Antibody mutations against a Desulfovibrionaceae Nif11 domain

A tryptophan stands out in the binding site of this Nif11 domain-containing protein from Desulfovibrionaceae, amid a mostly helical surface of hydrophobic and charged side chains. The binder is an antibody Fv. All structures and binding changes here come from computer prediction, with no laboratory measurement.

Target sequence: MNAASMREAVKAFYDDLSREPRLRAAFEALDPSRGRTAWLRDVVGLGREFGHVFDERTFAAVSEELAGGAKPARPWWRFW

Starting Fv: VH: EVQLVESGGGLVQPGGSLRLSCAASGFSIKYVTIHWVRQAPGKGLEWVAAINGLFGKTYYADSVKGRFTISADTSKNTAYLQMNSLRAEDTAVYYCSRSTWFLPLDVWGQGTLVTVSS VL: DIQMTQSPSSLSASVGDRVTITCRASQDISYFLAWYQQKPGKAPKLLIYSADELESGVPSRFSGSRSGTDFTLTISSLQPEDFATYYCQQSKSYPRTFGQGTKVEIK

Structure prediction before any mutation:
């Protein structure tokens, strides 16, 4: 499975999250307290269960992109 | 670039109402949680409310439950804090901020001052 | 609600000093602890998330650690720009409670 297909699968997963109560409930039940890596693995597994195939790197990258990507360092003087 | 800008602060009498806005740019608020955090003059930070952009779920501090309502309009990429039944102890600078799946409050606005006084 | 007890409330230090600030959570919060820096008249700035991860652009003299429900922010060699107020915040549950803050002042 190539990177472009996995990126589309993550976007489809987000669409399903907003529409599908079973998926939303399962996603909200995930336990992030075991750490970021374990949580990402759990998200990938849940995606597969609901018919979306993507890996941890692709999910993190698409999610960061949707949240605006890497933030630039903000020099304090840029606000004056 | 990723930015949040608050507006709508001002002077209001006790029992009055005010609506704050938090306009986002550089990202969609649909994929983050928007938070309001306030700071009374000379005091520490107090978390007030949050709304999850994807699910629309809302959360409130006990001190504001029943009086404040957080909302979001994804088409305007803006979150709001409707403040009703205002009291003197609500006097503060109100910041909006965001969290993501990976980062807590990583972007903050400049703050907007709310003064509740006769 | 989870209380965050931050200590000390203030401290005085000289440039070059090692500074340690602590937060204690009233119950387990796993690694869901962040540290913020705030200078007068400015919004807070994220320094550390997940108890010990540095935010992008934060100097390496800042570090965080966790032992159970006890969390520590350390500045290994205080610089002039580090005189500020520091807050911890838990993000395990709602409400997302802050510690009361620690003001770091020049001696």

Numbering runs sequentially along each chain, not by an antibody scheme. Antibody residues are marked heavy-chain or light-chain, and unmarked residues belong to the target. At the start, heavy-chain CDR-H3 covers the tryptophan, W39, while CDR-H2 lies along L17, R24 and E28, and light-chain CDR-L1 meets the loop around P32 and S33. Each candidate is built on and compared with the incumbent, the best design so far.

Candidate 1. Heavy-chain W101I, in CDR-H3, is predicted to be neutral. The tryptophan hydrogen-bonds to target Y14 and rests against F27 and W39. Isoleucine gives up that bond but touches W39, F59 and S63, suggesting that another hydrophobic side chain can compensate. The starting design stays.

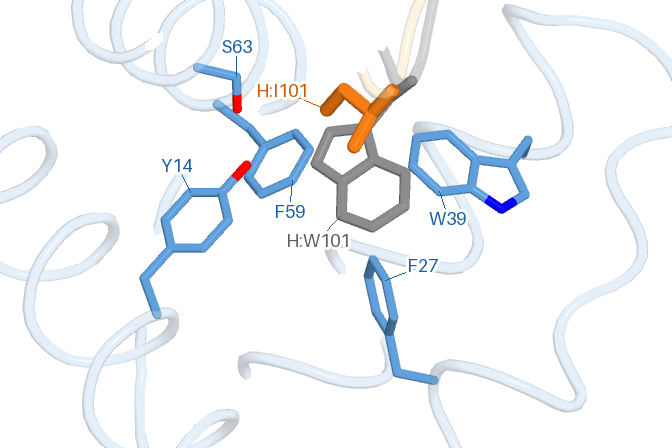
Heavy-chain W101I near target Y14, W39 and F59, with the old side chain gray, the new one orange and target residues blue. The close-ups each come from a single predicted structure, whose polar contacts are dashed; the text follows the consensus of the predictions, so the two can differ.

Candidate 2. With heavy-chain F102L, also in CDR-H3, predicted binding is weaker. Phenylalanine spans target R36, W39, L40 and A60, whereas leucine keeps only A60 and makes a backbone hydrogen bond to R36. The broad ring probably covers this patch better, and it is retained.

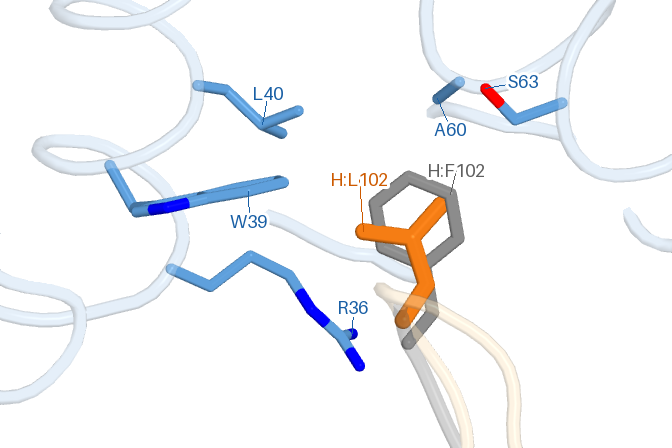
Heavy-chain F102L beside target R36, W39, L40 and A60.

Candidate 3. Heavy-chain F55Y, in CDR-H2, is predicted to bind more tightly. Phenylalanine lies against target L17, R24, F27 and E28. Tyrosine keeps R24 and E28 and adds a hydrogen bond to E28, which also gains a salt bridge from heavy-chain K57. A hydroxyl seems to suit this charged edge. This becomes the incumbent.

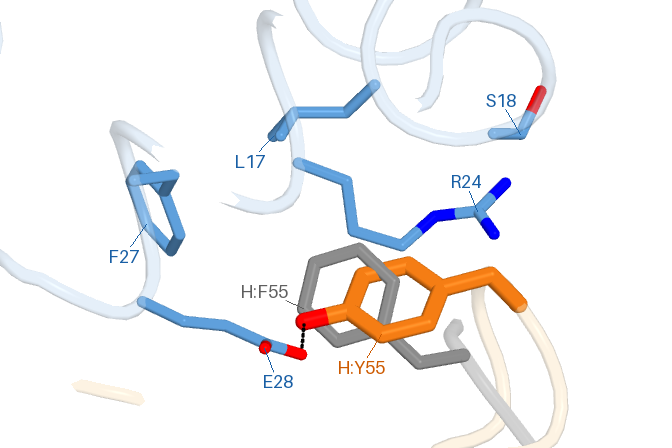
Heavy-chain F55Y among target L17, R24, F27 and E28.

Candidate 4. Light-chain Y31W, in CDR-L1, leaves predicted binding about the same. Tyrosine hydrogen-bonds to the backbone of target P32 and touches S33 and G35, while tryptophan makes no lasting contact. Those interactions apparently contribute little, and the incumbent stands.

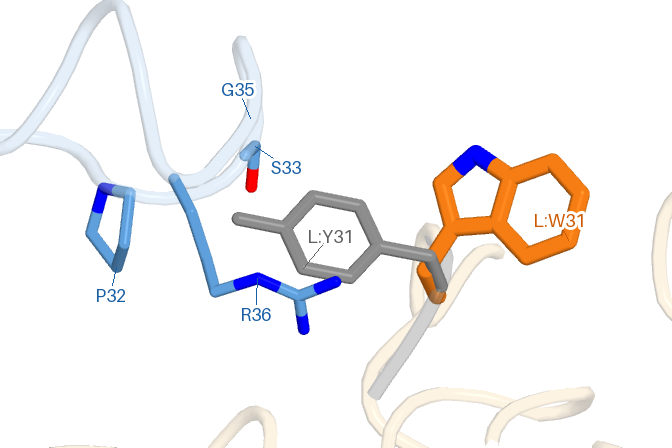
Light-chain Y31W near target P32, S33 and G35.

Candidate 5. Heavy-chain G26F in CDR-H1, together with heavy-chain F102L, is expected to hurt. Position 26 only grazes target G68 with either residue. Leucine loses the phenylalanine's hold on R36 and W39, and the antibody shifts on the target. This agrees with candidate 2, though G26F may contribute. Neither is kept.

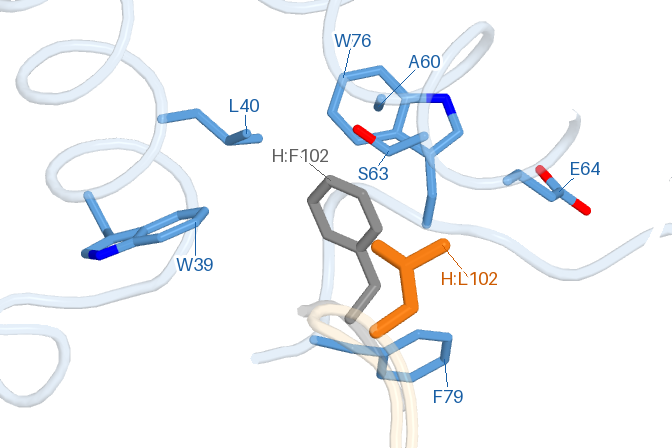
Heavy-chain F102L with target W39, L40, A60 and S63.

Candidate 6. Heavy-chain Y55F with light-chain S50T, in CDR-L2, is less likely to bind, by the model. Phenylalanine regains target L17 and F27 and makes a backbone hydrogen bond to R24, but loses the bond to E28. Light-chain position 50 stays at the fringe of R36. The missing hydroxyl is a plausible cause, given candidate 3. Both are dropped.

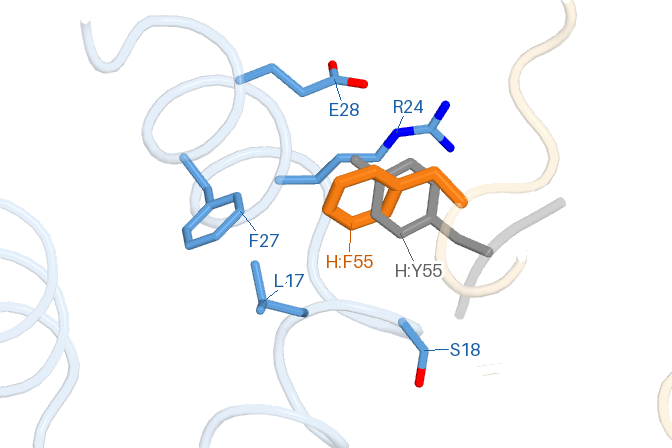
Heavy-chain Y55F beside target L17, R24, F27 and E28.

Candidate 7. Predicted binding is weaker for heavy-chain S28P, in CDR-H1, combined with light-chain Y31A. Serine and proline both merely skim the target near L66. Alanine loses the tyrosine's contacts with P32, S33 and G35, and the binding orientation changes. Candidate 4 tolerates losing those contacts, so that loss alone is a poor explanation. The incumbent remains.

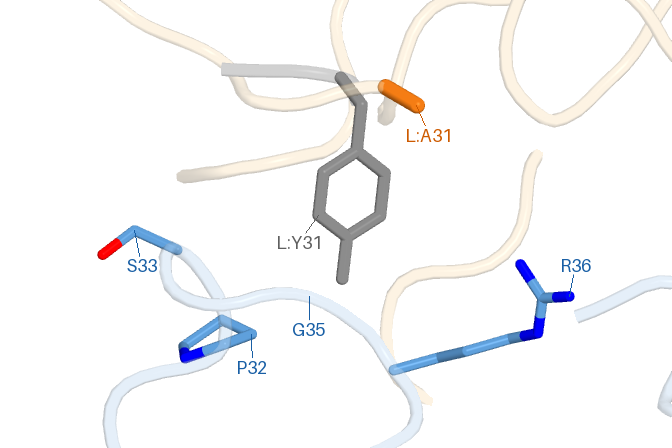
Light-chain Y31A near target P32, S33 and G35.

Candidate 8. Heavy-chain L54G in CDR-H2, paired with light-chain Y31G, is predicted to be deleterious. Leucine's packing against target Y14, L17 and S18 gives way to a backbone hydrogen bond to S18, and the light-chain glycine lets go of the P32 loop. Lost packing or added flexibility at either site could be responsible. The pair is discarded.

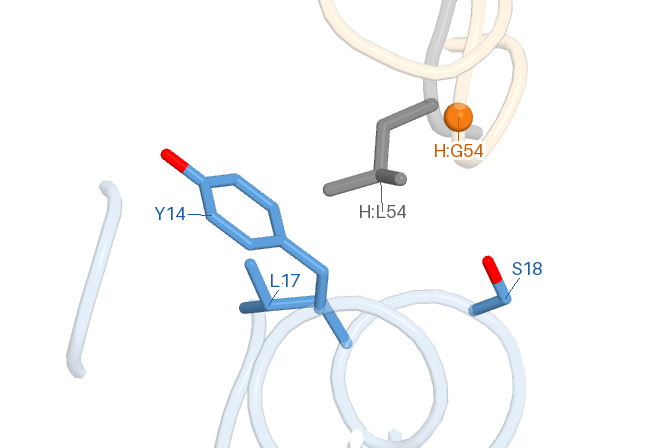
Heavy-chain L54G against target Y14, L17 and S18.

Candidate 9. Light-chain Y31D makes no appreciable difference to predicted binding. Aspartate trades the tyrosine's contacts with target P32, S33 and G35 for a salt bridge to R36. The charges are complementary, but the exchange brings no evident net gain, so tyrosine stays.

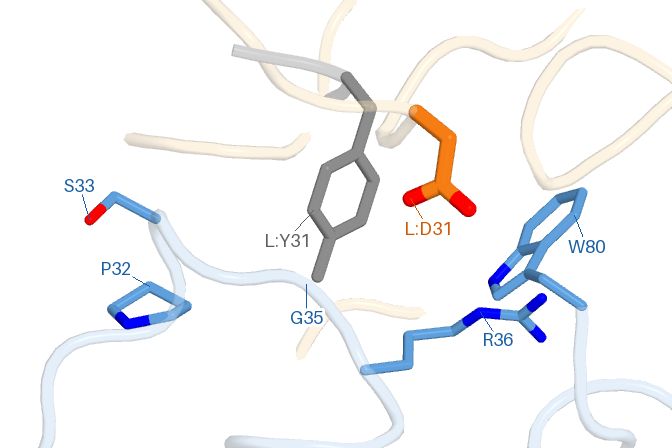
Light-chain Y31D with target P32, S33, G35 and R36.

Candidate 10. Heavy-chain Y55L is predicted to bind much more weakly. Leucine still touches target R24 and E28 but cannot hydrogen-bond through its side chain, and heavy-chain W101 loses its packing on Y14. Since leucine lacks both ring and hydroxyl, the large drop suggests that the ring matters too. Tyrosine is kept.

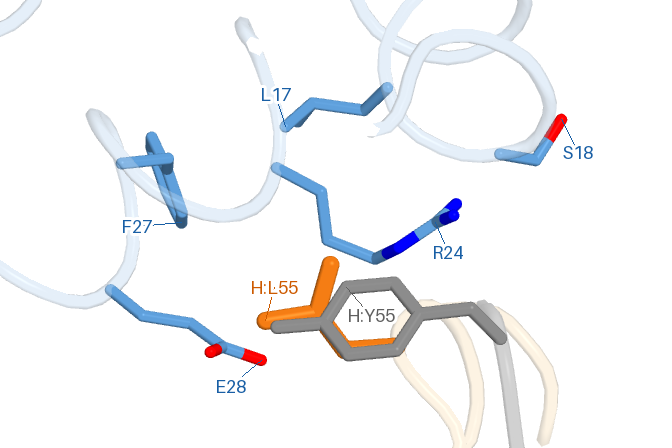
Heavy-chain Y55L beside target R24 and E28.

Candidate 11. Heavy-chain Y55F plus light-chain Y31I is expected to hurt badly. Phenylalanine recovers target L17 and F27, but E28 loses both its hydrogen bond and its salt bridge to heavy-chain K57. Isoleucine has no stable contact with the P32 loop. Loosening two regions at once may compound the cost, though their shares are unknown. Neither is carried forward.

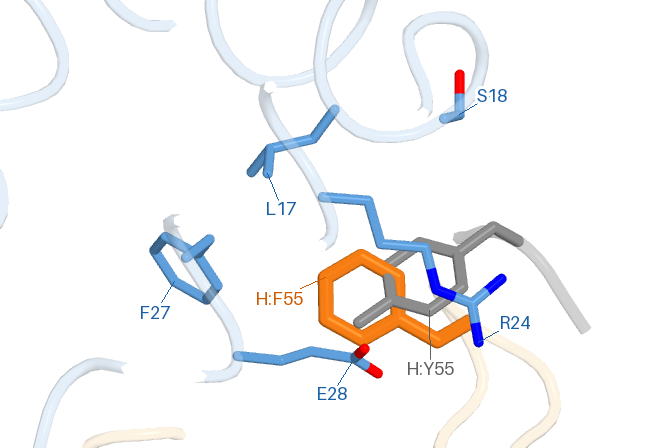
Heavy-chain Y55F among target L17, R24, F27 and E28.

Candidate 12. With heavy-chain L54Y, predicted binding weakens. Leucine reaches target Y14, L17 and S18, but tyrosine reaches only Y14. The larger, flat side chain probably fits this helix face less well, so leucine stays.

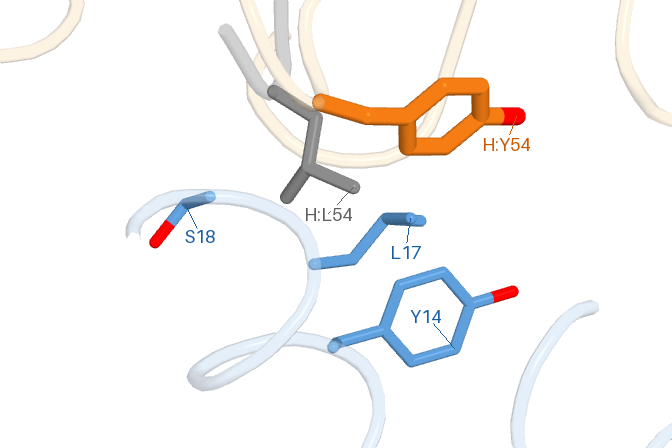
Heavy-chain L54Y against target Y14, L17 and S18.

Candidate 13. The model finds heavy-chain D106G in CDR-H3, with light-chain S30T in CDR-L1, less likely to bind. Neither aspartate nor glycine holds a consistent target contact here. Threonine still touches S33 but loses serine's hydrogen bond to its backbone. That loss or a looser CDR-H3 could account for the result. The incumbent is unchanged.

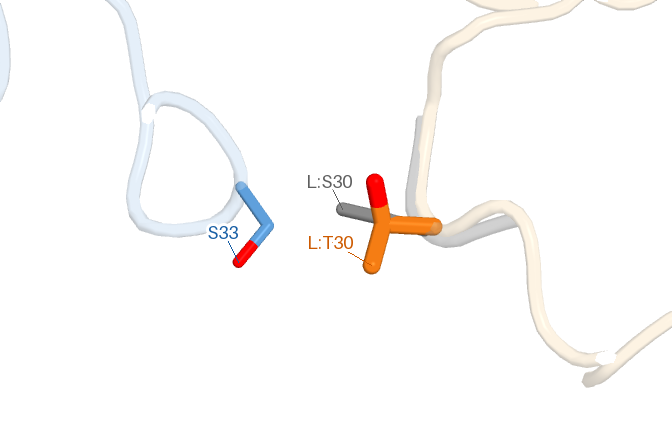
Light-chain S30T next to target S33.

Candidate 14. Light-chain F32L in CDR-L1, with light-chain Y49I in the framework, is predicted to be beneficial. Leucine keeps phenylalanine's contact with target P32 and gives up S33, while position 49 only brushes R36 before and after. The contacts do not explain the gain, and neither mutation is tested alone. Both enter the new incumbent.

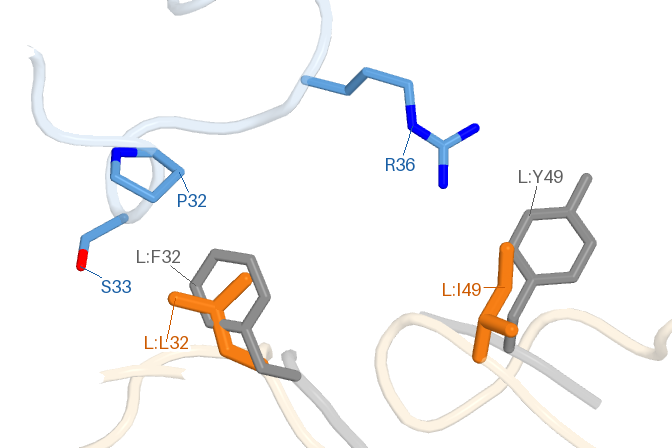
Light-chain F32L and Y49I with target P32, S33 and R36.

Candidate 15. Predicted binding is far weaker with heavy-chain W101P. In the incumbent, tryptophan hydrogen-bonds to target Y14 and packs against W39, L40, F59, A60 and S63. Proline keeps only W39, although heavy-chain F102 takes over some of the patch. Given the earlier tolerance of isoleucine, lost hydrophobic reach or a constrained backbone is a likelier cause than the missing bond. Tryptophan remains.

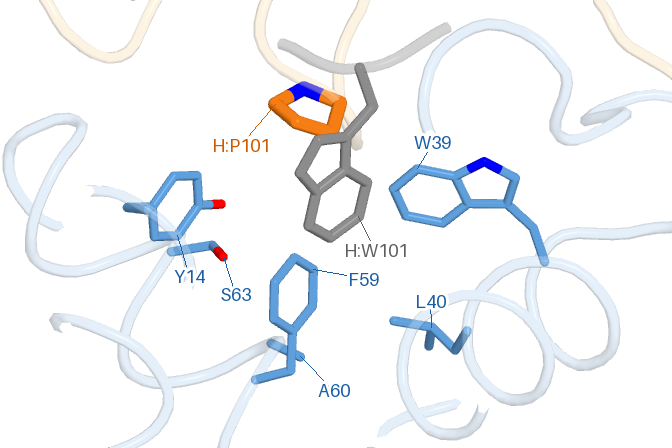
Heavy-chain W101P among target Y14, W39, L40, F59, A60 and S63.

Candidate 16. Heavy-chain Y55D with heavy-chain R98L, in CDR-H3, is predicted to be strongly deleterious. In the incumbent, tyrosine engages target L17, R24 and E28, and arginine hydrogen-bonds to the backbone of A67. The mutant cannot be placed reliably, so its contacts are unknown. Aspartate might repel E28, and leucine lacks arginine's side-chain donors, but the effects cannot be separated. Both are set aside.

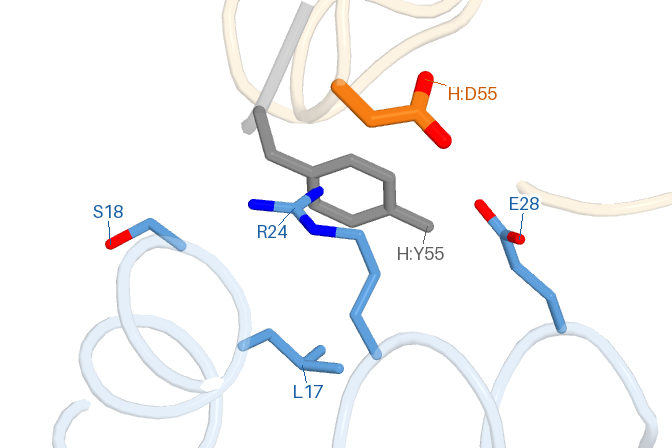
Heavy-chain Y55D with target L17, R24 and E28.

Candidate 17. Heavy-chain Y31W in CDR-H1, with heavy-chain Y59V in CDR-H2, is predicted to be neutral. Tryptophan covers target Y14 and L66 as tyrosine does, and valine gives up only a marginal contact with E28. One aromatic ring seems able to replace the other here. The incumbent holds.

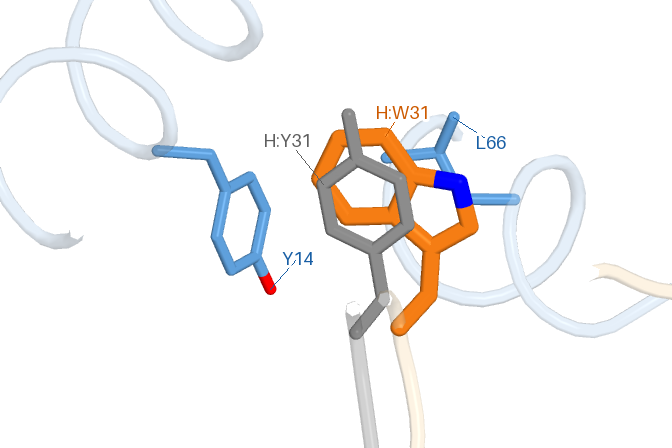
Heavy-chain Y31W beside target Y14 and L66.

The best design overall is candidate 14, carrying heavy-chain F55Y and light-chain F32L and Y49I. Its predicted binding is much stronger than that of the starting design, and its interface is modelled with confidence.

Final Fv: VH: EVQLVESGGGLVQPGGSLRLSCAASGFSIKYVTIHWVRQAPGKGLEWVAAINGLYGKTYYADSVKGRFTISADTSKNTAYLQMNSLRAEDTAVYYCSRSTWFLPLDVWGQGTLVTVSS VL: DIQMTQSPSSLSASVGDRVTITCRASQDISYLLAWYQQKPGKAPKLLIISADELESGVPSRFSGSRSGTDFTLTISSLQPEDFATYYCQQSKSYPRTFGQGTKVEIK

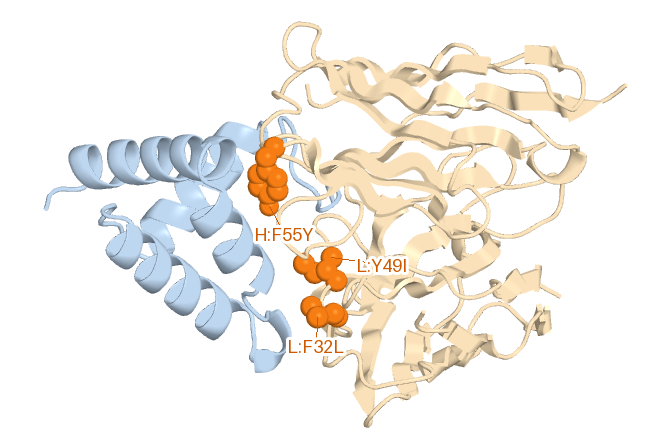
The whole final complex, with the target pale blue, the binder pale orange and side chains that differ from the start as orange spheres.

Against this target, the predictions favor hydrophobic cover around W39: tryptophan at heavy-chain 101, where isoleucine is tolerated in the starting design, and phenylalanine at heavy-chain 102. At the R24 and E28 edge they favor tyrosine at heavy-chain 55, offering a ring and a hydrogen bond, supported by the salt bridge from heavy-chain K57. Leucine at heavy-chain 54 suits Y14, L17 and S18, and either tyrosine or tryptophan at heavy-chain 31 can cover Y14 and L66.

Light-chain L32 and I49 are favored as a pair. In that design, light-chain S50 and E53 meet target R36 with a hydrogen bond and a salt bridge, and light-chain 31 accepts tryptophan or aspartate in the earlier incumbent. The backbone bonds from heavy-chain R98 to A67 and light-chain S30 to S33 seem worth preserving, although neither is tested alone. The predictions argue against proline at heavy-chain 101, leucine at heavy-chain 55 or 102, and tyrosine at heavy-chain 54.